The target is a GIY-YIG domain-containing protein from Cupriavidus.

Target sequence: MSADCAWYLYLLECNGDSIYTGITTDVARRFAEHQSGKGAKYTRSRKPIRVLGQMRFATKSEALKAEIEIKRMSSAQKRSFCAQLTLHDSEQPAK

Starting minibinder sequence: QEESPRMNAQYLDFLAFIRKAREAGERDFEVIFARFARARAEEYSREDLEQLYRIFRDWLLKNLQ

Co-folded model of the target and the binder:
Amino acid sequence: MSADCAWYLYLLECNGDSIYTGITTDVARRFAEHQSGKGAKYTRSRKPIRVLGQMRFATKSEALKAEIEIKRMSSAQKRSFCAQLTLHDSEQPAK
Amino acid sequence: QEESPRMNAQYLDFLAFIRKAREAGERDFEVIFARFARARAEEYSREDLEQLYRIFRDWLLKNLQ
């Protein structure tokens, strides 16, 4: 049942110095979908280069709230936020 | 090991609090954090509040001057 699935806020660095923000239960799968053109309309025109950062939440509701807050940031703020979180944890710990 | 969902939810909570405080005209991080800590004193441990302070103070000092 979905109760054991973590939800992730993730940020993708895309062409044109832009950042895509979304939520998913599987960042690797969703990133691959975006790269193959099966993702959101936004990423079909600005191909994603890499996962800039991600945050795990216990519920979808929390991840959605995070998405709202992060989407209000500029690209520079999003990059800075992801970089700061990486400095406080080991580099990209997803498995 | 990996950041806990509880800690990530706390990051989000403080991030939203900072945004709202700044929209209301408060730009002093120390004032914002003091208000947050008071508002969340029953919900957050002192250790969690201290970690939030350190993470966001470094971020704001370096990137939102």
């Amino acid at each position: 049942m979905s109760a054991d699935c973590a939800w992730y806020l993730y940020l993708l660095e895309c062409n044109g110095d832009s950042i895509y923000t979304g939520i998913t239960t599987d960042v690797a799968r969703r990133f691959a979908e975006h790269q193959s053109g099966k993702g959101a309309k936004y990423t079909r025109s600005r191909k994603p280069i890499r996962v800039l950062g991600q945050m795990r939440f216990a519920t979808k509701s929390e991840a959605l709230k995070a998405e709202i807050e992060i989407k209000r940031m500029s690209s520079a703020q999003k990059r800075s936020f992801c970089a700061q979180l990486t400095l406080h944890d080991s580099e990209q710990p997803a498995k | 090991q990996e950041e806990s969902p509880r800690m990530n939810a706390q990051y989000l909570d403080f991030l939203a609090f900072i945004r709202k405080a700044r929209e209301a005209g408060e730009r002093d991080f120390e004032v914002i954090f003091a208000r947050f800590a008071r508002a969340r004193a029953e919900e957050y441990s002192r250790e969690d509040l201290e970690q939030l302070y350190r993470i966001f103070r470094d971020w704001l000092l370096k990137n939102l001057q």

All structures and changes in binding described here are computed predictions, not laboratory measurements.

Problem: What happens when the binder takes Pro5→Lys and Ala9→Leu, both in its first helix?

Solution: Predicted binding is weaker, so the starting design remains the incumbent, the best so far. Pro5 rests on the target's Arg56, Phe57 and Ala58, while Ala9 grazes target Phe57 and Glu62. The variant cannot be placed reliably, and neither substitution can be singled out.

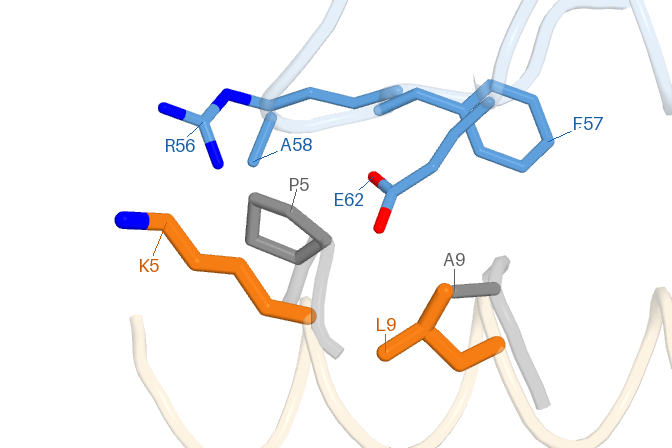
Pro5→Lys and Ala9→Leu beside target Arg56, Phe57, Ala58 and Glu62, with old side chains gray, new ones orange and target residues blue. Dashes in these pictures mark polar contacts in a single prediction; the discussion ignores those that don't recur across predictions.

Problem: Further along that helix, how do Ala16→Glu and Arg19→Leu fare?

Solution: The variant scores below the incumbent, and its placement is uncertain. Leucine cannot keep Arg19's salt bridge to target Glu69, and Glu16 adds negative charge where alanine brushed that same glutamate. Either could hurt.

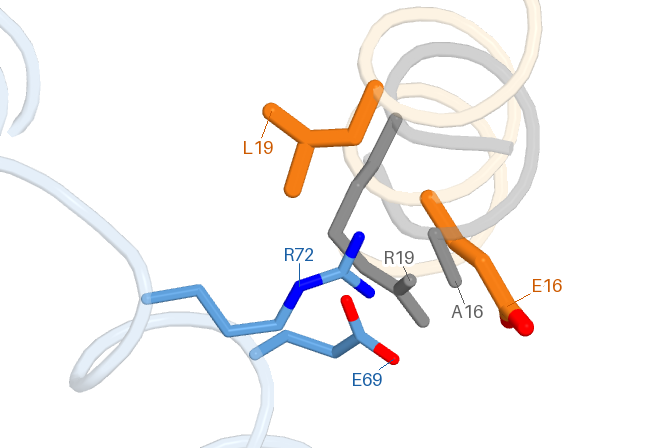
Arg19→Leu and Ala16→Glu with target Glu69 and Arg72.

Problem: What follows from Glu2→Leu in the N-terminal loop and Leu12→Ile in helix 1?

Solution: The modelled interface improves greatly, and both substitutions are kept. Position 2 trades a salt bridge with target Arg56 for a hydrogen bond between their backbones, and packs against target Leu85 and Asp89. Ile12 retains leucine's contacts with target Phe57, Lys65, Ala66 and Glu69 and adds Met55. Better nonpolar packing may contribute at either site.

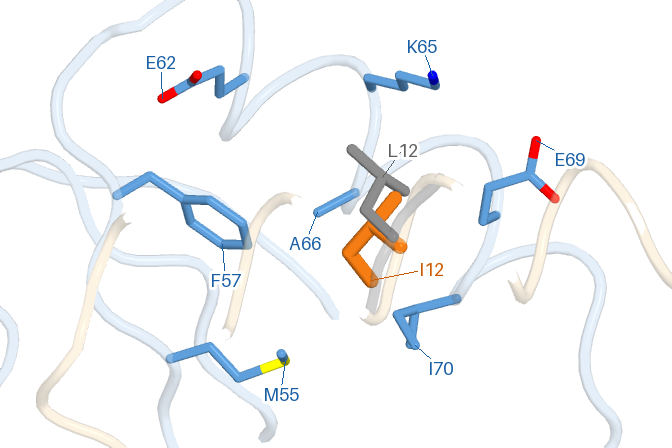
Leu12→Ile among target Met55, Phe57, Lys65, Ala66 and Glu69.

Problem: How does Tyr11→Ile in helix 1 compare?

Solution: It is expected to enhance affinity and joins the incumbent. Tyrosine lay against target Met55 and Leu85, whereas isoleucine meets Met55 and Phe81. A compact hydrophobic side chain seems to suit this patch, even though binder Phe56 loses touch with target Phe81.

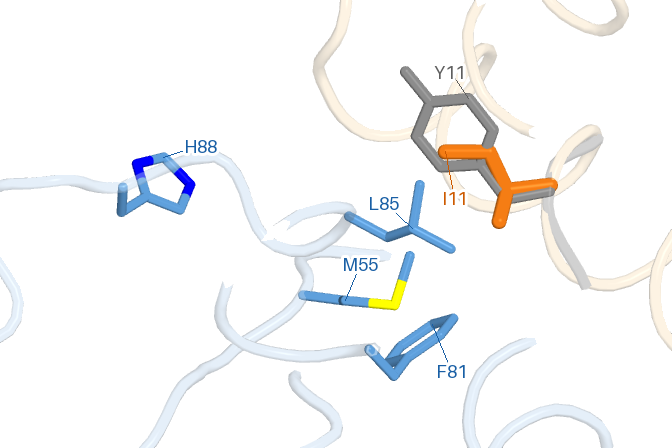
Tyr11→Ile with target Met55, Phe81, Leu85 and His88.

Problem: What do Asn8→Trp in helix 1 and Lys62→Ser in helix 3 do?

Solution: The modelled interface deteriorates, and the pair is dropped. Trp8 stays on target Met55 and Phe57 and reaches Leu85, but lacks asparagine's hydrogen bond to the target's Arg56 backbone. Binder Ile11 and Ile12 also leave target Met55. These losses may outweigh Ser62's new hydrogen bond to target Gln84.

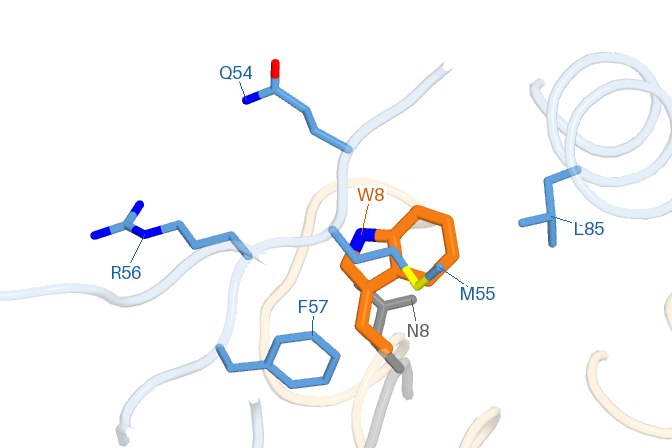
Asn8→Trp near target Met55, Arg56, Phe57 and Leu85.

Problem: And Asn8→Ala together with Trp59→Phe in helix 3?

Solution: This variant scores below the incumbent. Both positions keep much of their packing, but the hydrogen bonds from Asn8 to target Arg56 and from Trp59 to target Ser80 disappear. Neither new side chain has a donor, and added contacts at the binder's N-terminus apparently do not compensate.

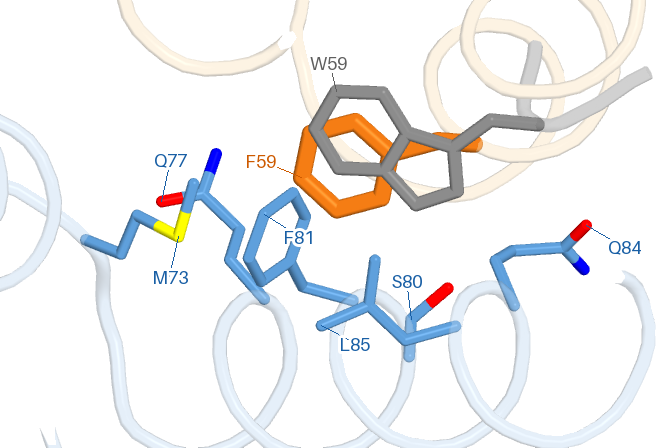
Trp59→Phe among target Met73, Gln77, Ser80, Phe81 and Gln84.

Problem: What is the effect of Pro5→Trp with Arg19→Asp, both in helix 1?

Solution: They are expected to reduce affinity. Trp5 gains target Ala6 but gives up proline's contact with target Phe57. Arg19 paired with target Glu69 while lying near the like-charged Arg72; Asp19 reverses this, pairing with Arg72 while lying near Glu69. The charge swap thus exchanges one likely repulsion for another.

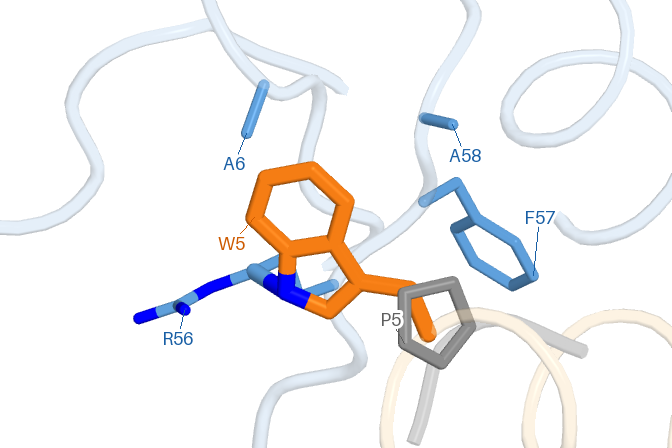
Pro5→Trp with target Ala6, Arg56, Phe57 and Ala58.

Problem: How does Glu3→Leu in the N-terminal loop perform?

Solution: Predicted binding is essentially unchanged, and the incumbent stays. Contact with target Leu87 gives way to a backbone hydrogen bond with target Asp89, seemingly an even trade.

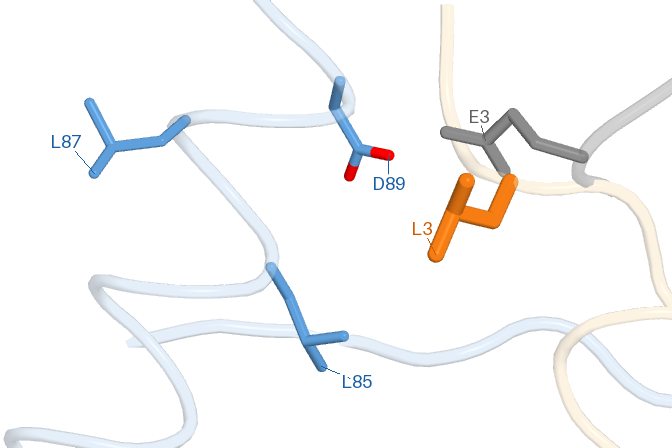
Glu3→Leu near target Leu85, Leu87 and Asp89.

Problem: What if helix 1 carries Asn8→Met and Ala16→His?

Solution: The modelled interface deteriorates sharply. His16 adds a hydrogen bond to target Glu69, but Met8 lacks the one to target Arg56, and binder Ile11 comes off target Met55. Suspicion again falls on replacing Asn8, although histidine may share the blame.

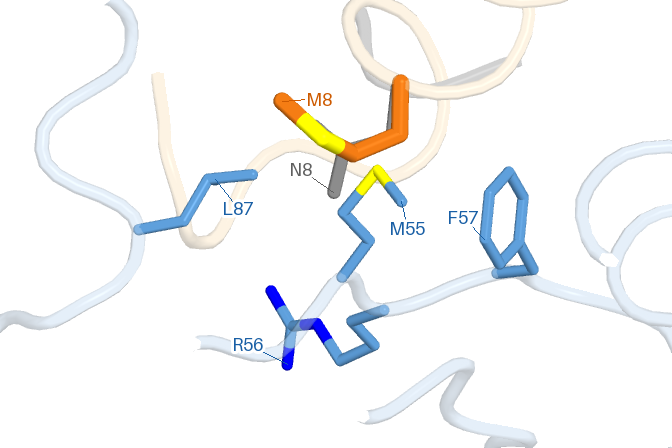
Asn8→Met beside target Met55, Arg56 and Phe57.

Problem: What comes of Leu15→Pro within helix 1?

Solution: Predicted binding is far weaker, with no dependable arrangement of the complex. Leu15 lay against target Glu69 and Met73. Proline offers less reach and no backbone amide hydrogen, so it probably disrupts a helix that carries much of the interface.

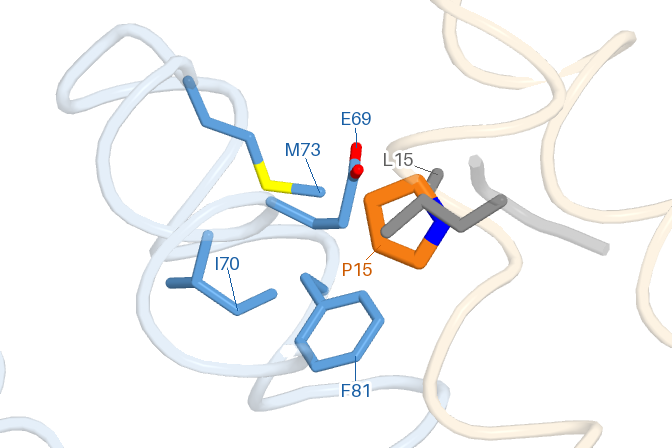
Leu15→Pro, laid onto the earlier design's pose, with target Glu69, Ile70, Met73 and Phe81.

Problem: How does the design respond to Ile55→Arg in helix 3?

Solution: It scores level with the incumbent, which is retained. Arginine preserves the packing on target Leu85, plausibly through its long aliphatic stem, and the position gains hydrogen bonds with target Gln84, Leu85 and Leu87. Extra hydrogen bonds need not bring a net gain.

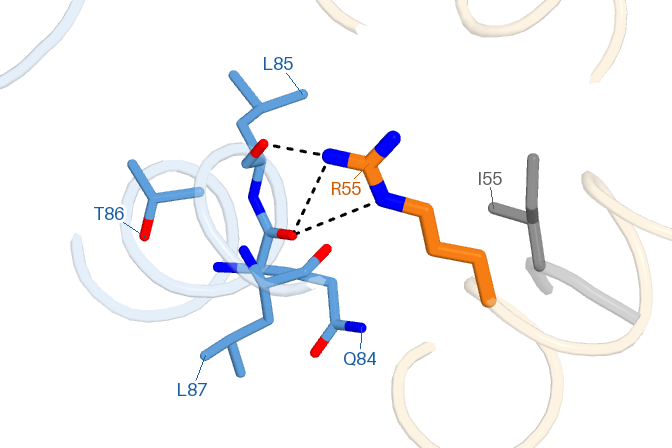
Ile55→Arg alongside target Gln84, Leu85, Thr86 and Leu87.

Problem: What does Ile12→Trp do in helix 1?

Solution: It is expected to reduce affinity greatly. Tryptophan keeps target Met55, Phe57 and Ala66, loses Lys65, and reaches the target's Leu9, Glu69, Ile70, Met73 and Phe81. The contacts alone do not explain the drop; perhaps the ring is too bulky to seat comfortably.

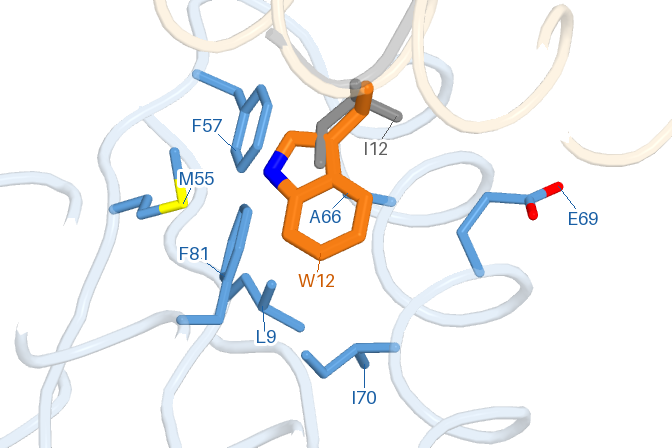
Ile12→Trp among target Leu9, Met55, Phe57, Ala66, Ile70 and Phe81.

Problem: What happens when Glu3→Leu is combined with Phe56→Met in helix 3?

Solution: Predicted binding is stronger, and this variant becomes the incumbent. Position 3 moves from target Leu87 to His88. Met56 settles on target Phe81, whereas Phe56 had no lasting contact. Binder Leu15 also reaches that ring, and binder Gln1 pairs backbones with target Ser90. Since Glu3→Leu alone was neutral, the gain probably comes from the flexible methionine or from the combination.

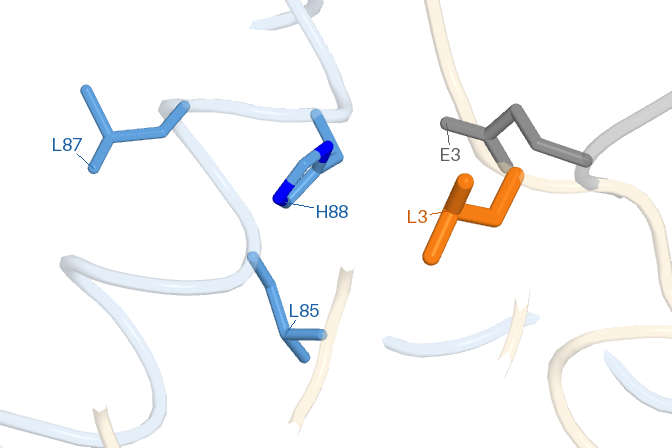
Glu3→Leu with target Leu85, Leu87 and His88.

Problem: How does Leu2→Ala in the N-terminal loop compare?

Solution: It scores far below the incumbent. Leu2's backbone hydrogen bond to target Asp89 dwindles to a glancing contact, and binder Gln1 loses its bond to target Ser90. Leucine may help position the loop for these backbone interactions.

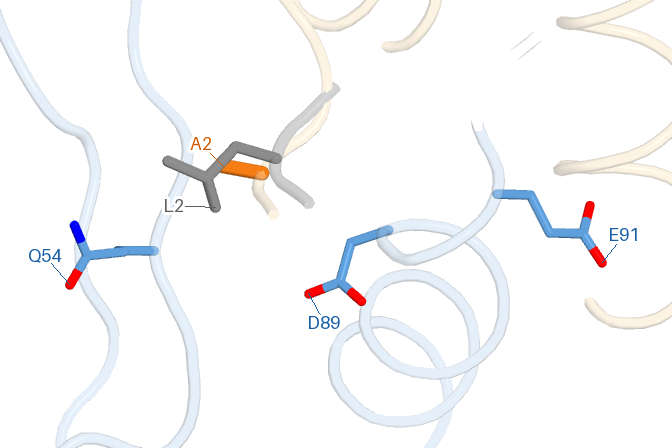
Leu2→Ala near target Gln54, Asp89 and Glu91.

Problem: What results from Ile55→Ser and Trp59→Gly in helix 3?

Solution: The modelled interface deteriorates. Ser55 lets go of target Gln84 and His88. Trp59 spanned target Met73, Gln77, Ser80, Phe81 and Gln84, while glycine merely skims Gln84. Binder Leu60 takes over some of this surface, apparently too little to replace what is lost.

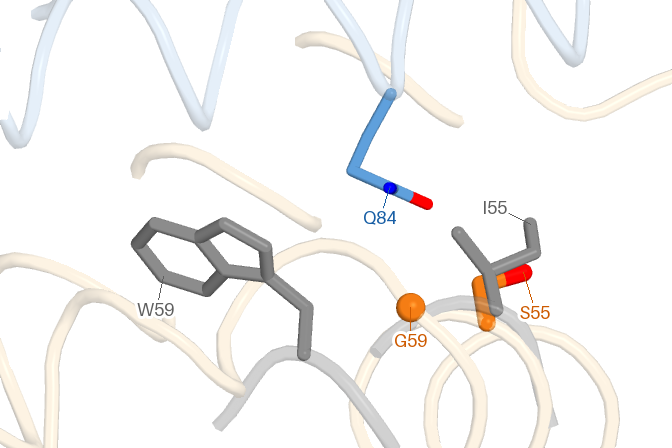
Trp59→Gly and Ile55→Ser near target Gln84, with the old binder laid onto the new pose.

Problem: What about Ala16→Tyr in helix 1?

Solution: Expected affinity stays about the same, and alanine is kept. Both side chains lean on target Glu69, so the ring finds no new partner. Binder Gln1 loses its bond to target Ser90 without evident cost, suggesting that this bond is dispensable.

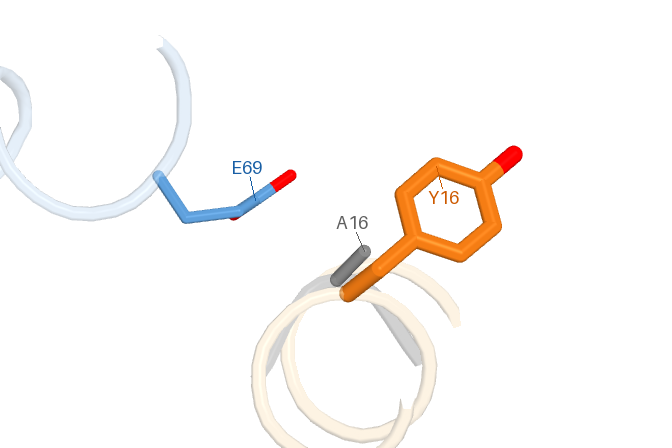
Ala16→Tyr beside target Glu69.

Problem: In the N-terminal loop, how does Leu2→Arg fare?

Solution: Predicted binding is weaker. Arginine lies against target Asp89 but forms no salt bridge, and the backbone hydrogen bond goes. Binder Met56 and Trp59 also lose target Phe81 and Gln77, respectively. As with alanine, the loop may be less well positioned.

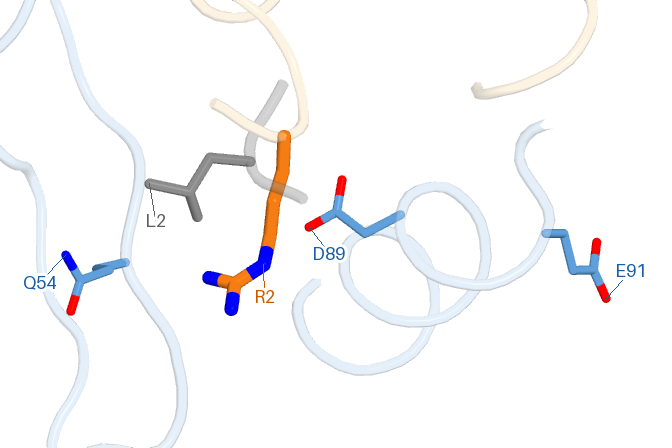
Leu2→Arg with target Gln54, Asp89 and Glu91.

Problem: What do Leu3→Arg in the loop and Asn8→Glu in helix 1 produce?

Solution: The variant falls far below the incumbent in score. Arg3 leaves target His88 and forms a salt bridge with target Asp89, while Glu8 still hydrogen-bonds to the target's Arg56 backbone. However, the binder shifts, and helix 3 loses contacts at Met56 and Trp59. Accommodating the new charges may cost packing elsewhere.

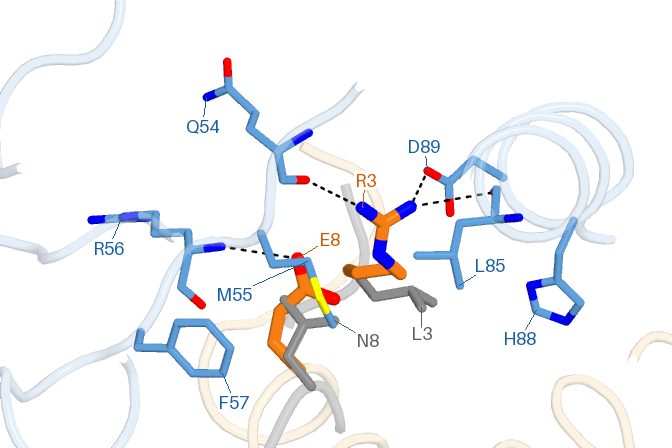
Asn8→Glu and Leu3→Arg among target Gln54, Arg56, Phe57, His88 and Asp89.

Problem: What is the effect of Ile12→Leu, restoring the starting residue in helix 1?

Solution: It is expected to reduce affinity markedly, so isoleucine stays. Leucine keeps target Phe57, Lys65, Ala66 and Glu69 but exchanges Met55 for Glu62. This variant isolates position 12: the two residues are isomers, so shape matters, and isoleucine's branch near the backbone probably fits better.

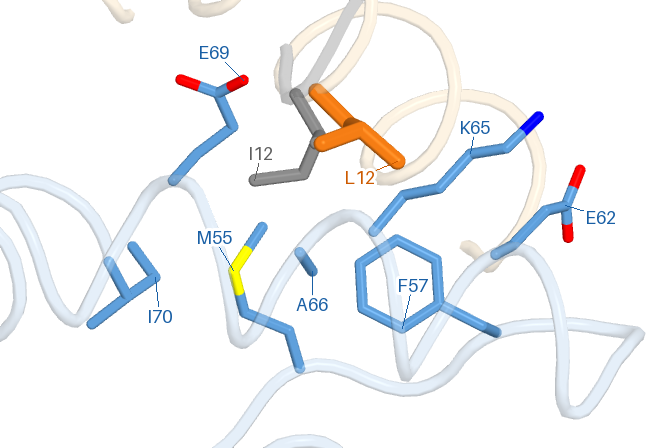
Ile12→Leu among target Met55, Phe57, Glu62, Lys65, Ala66 and Glu69.

The best design overall carries Glu2→Leu, Glu3→Leu, Tyr11→Ile, Leu12→Ile and Phe56→Met. It scores far above the start, with a confidently predicted interface.

Final sequence: QLLSPRMNAQIIDFLAFIRKAREAGERDFEVIFARFARARAEEYSREDLEQLYRIMRDWLLKNLQ

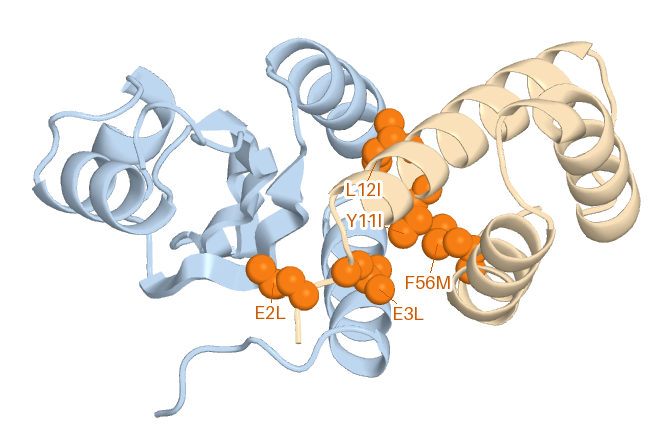
The final complex, with the target pale blue, the binder pale orange and side chains that differ from the start as orange spheres.

The predictions favor closely fitting hydrophobic side chains over the target's Met55, Phe57 and Phe81. On the binder, that means isoleucine at 11 and especially 12, supported by Leu15 and probably Met56. They also favor Leu2, whose backbone meets target Asp89, over alanine or arginine.

Evidence from paired substitutions, which is less direct, supports keeping Pro5 against target Phe57, Asn8 bonded to the target's Arg56 backbone, Arg19 paired with target Glu69, and Trp59 both packing and bonding at target Ser80. Binder positions 3, 16 and 55 each tolerate at least one quite different side chain. The predictions disfavor leucine or tryptophan at 12, proline at 15, arginine at 3 combined with glutamate at 8, and shrinking 55 and 59 together.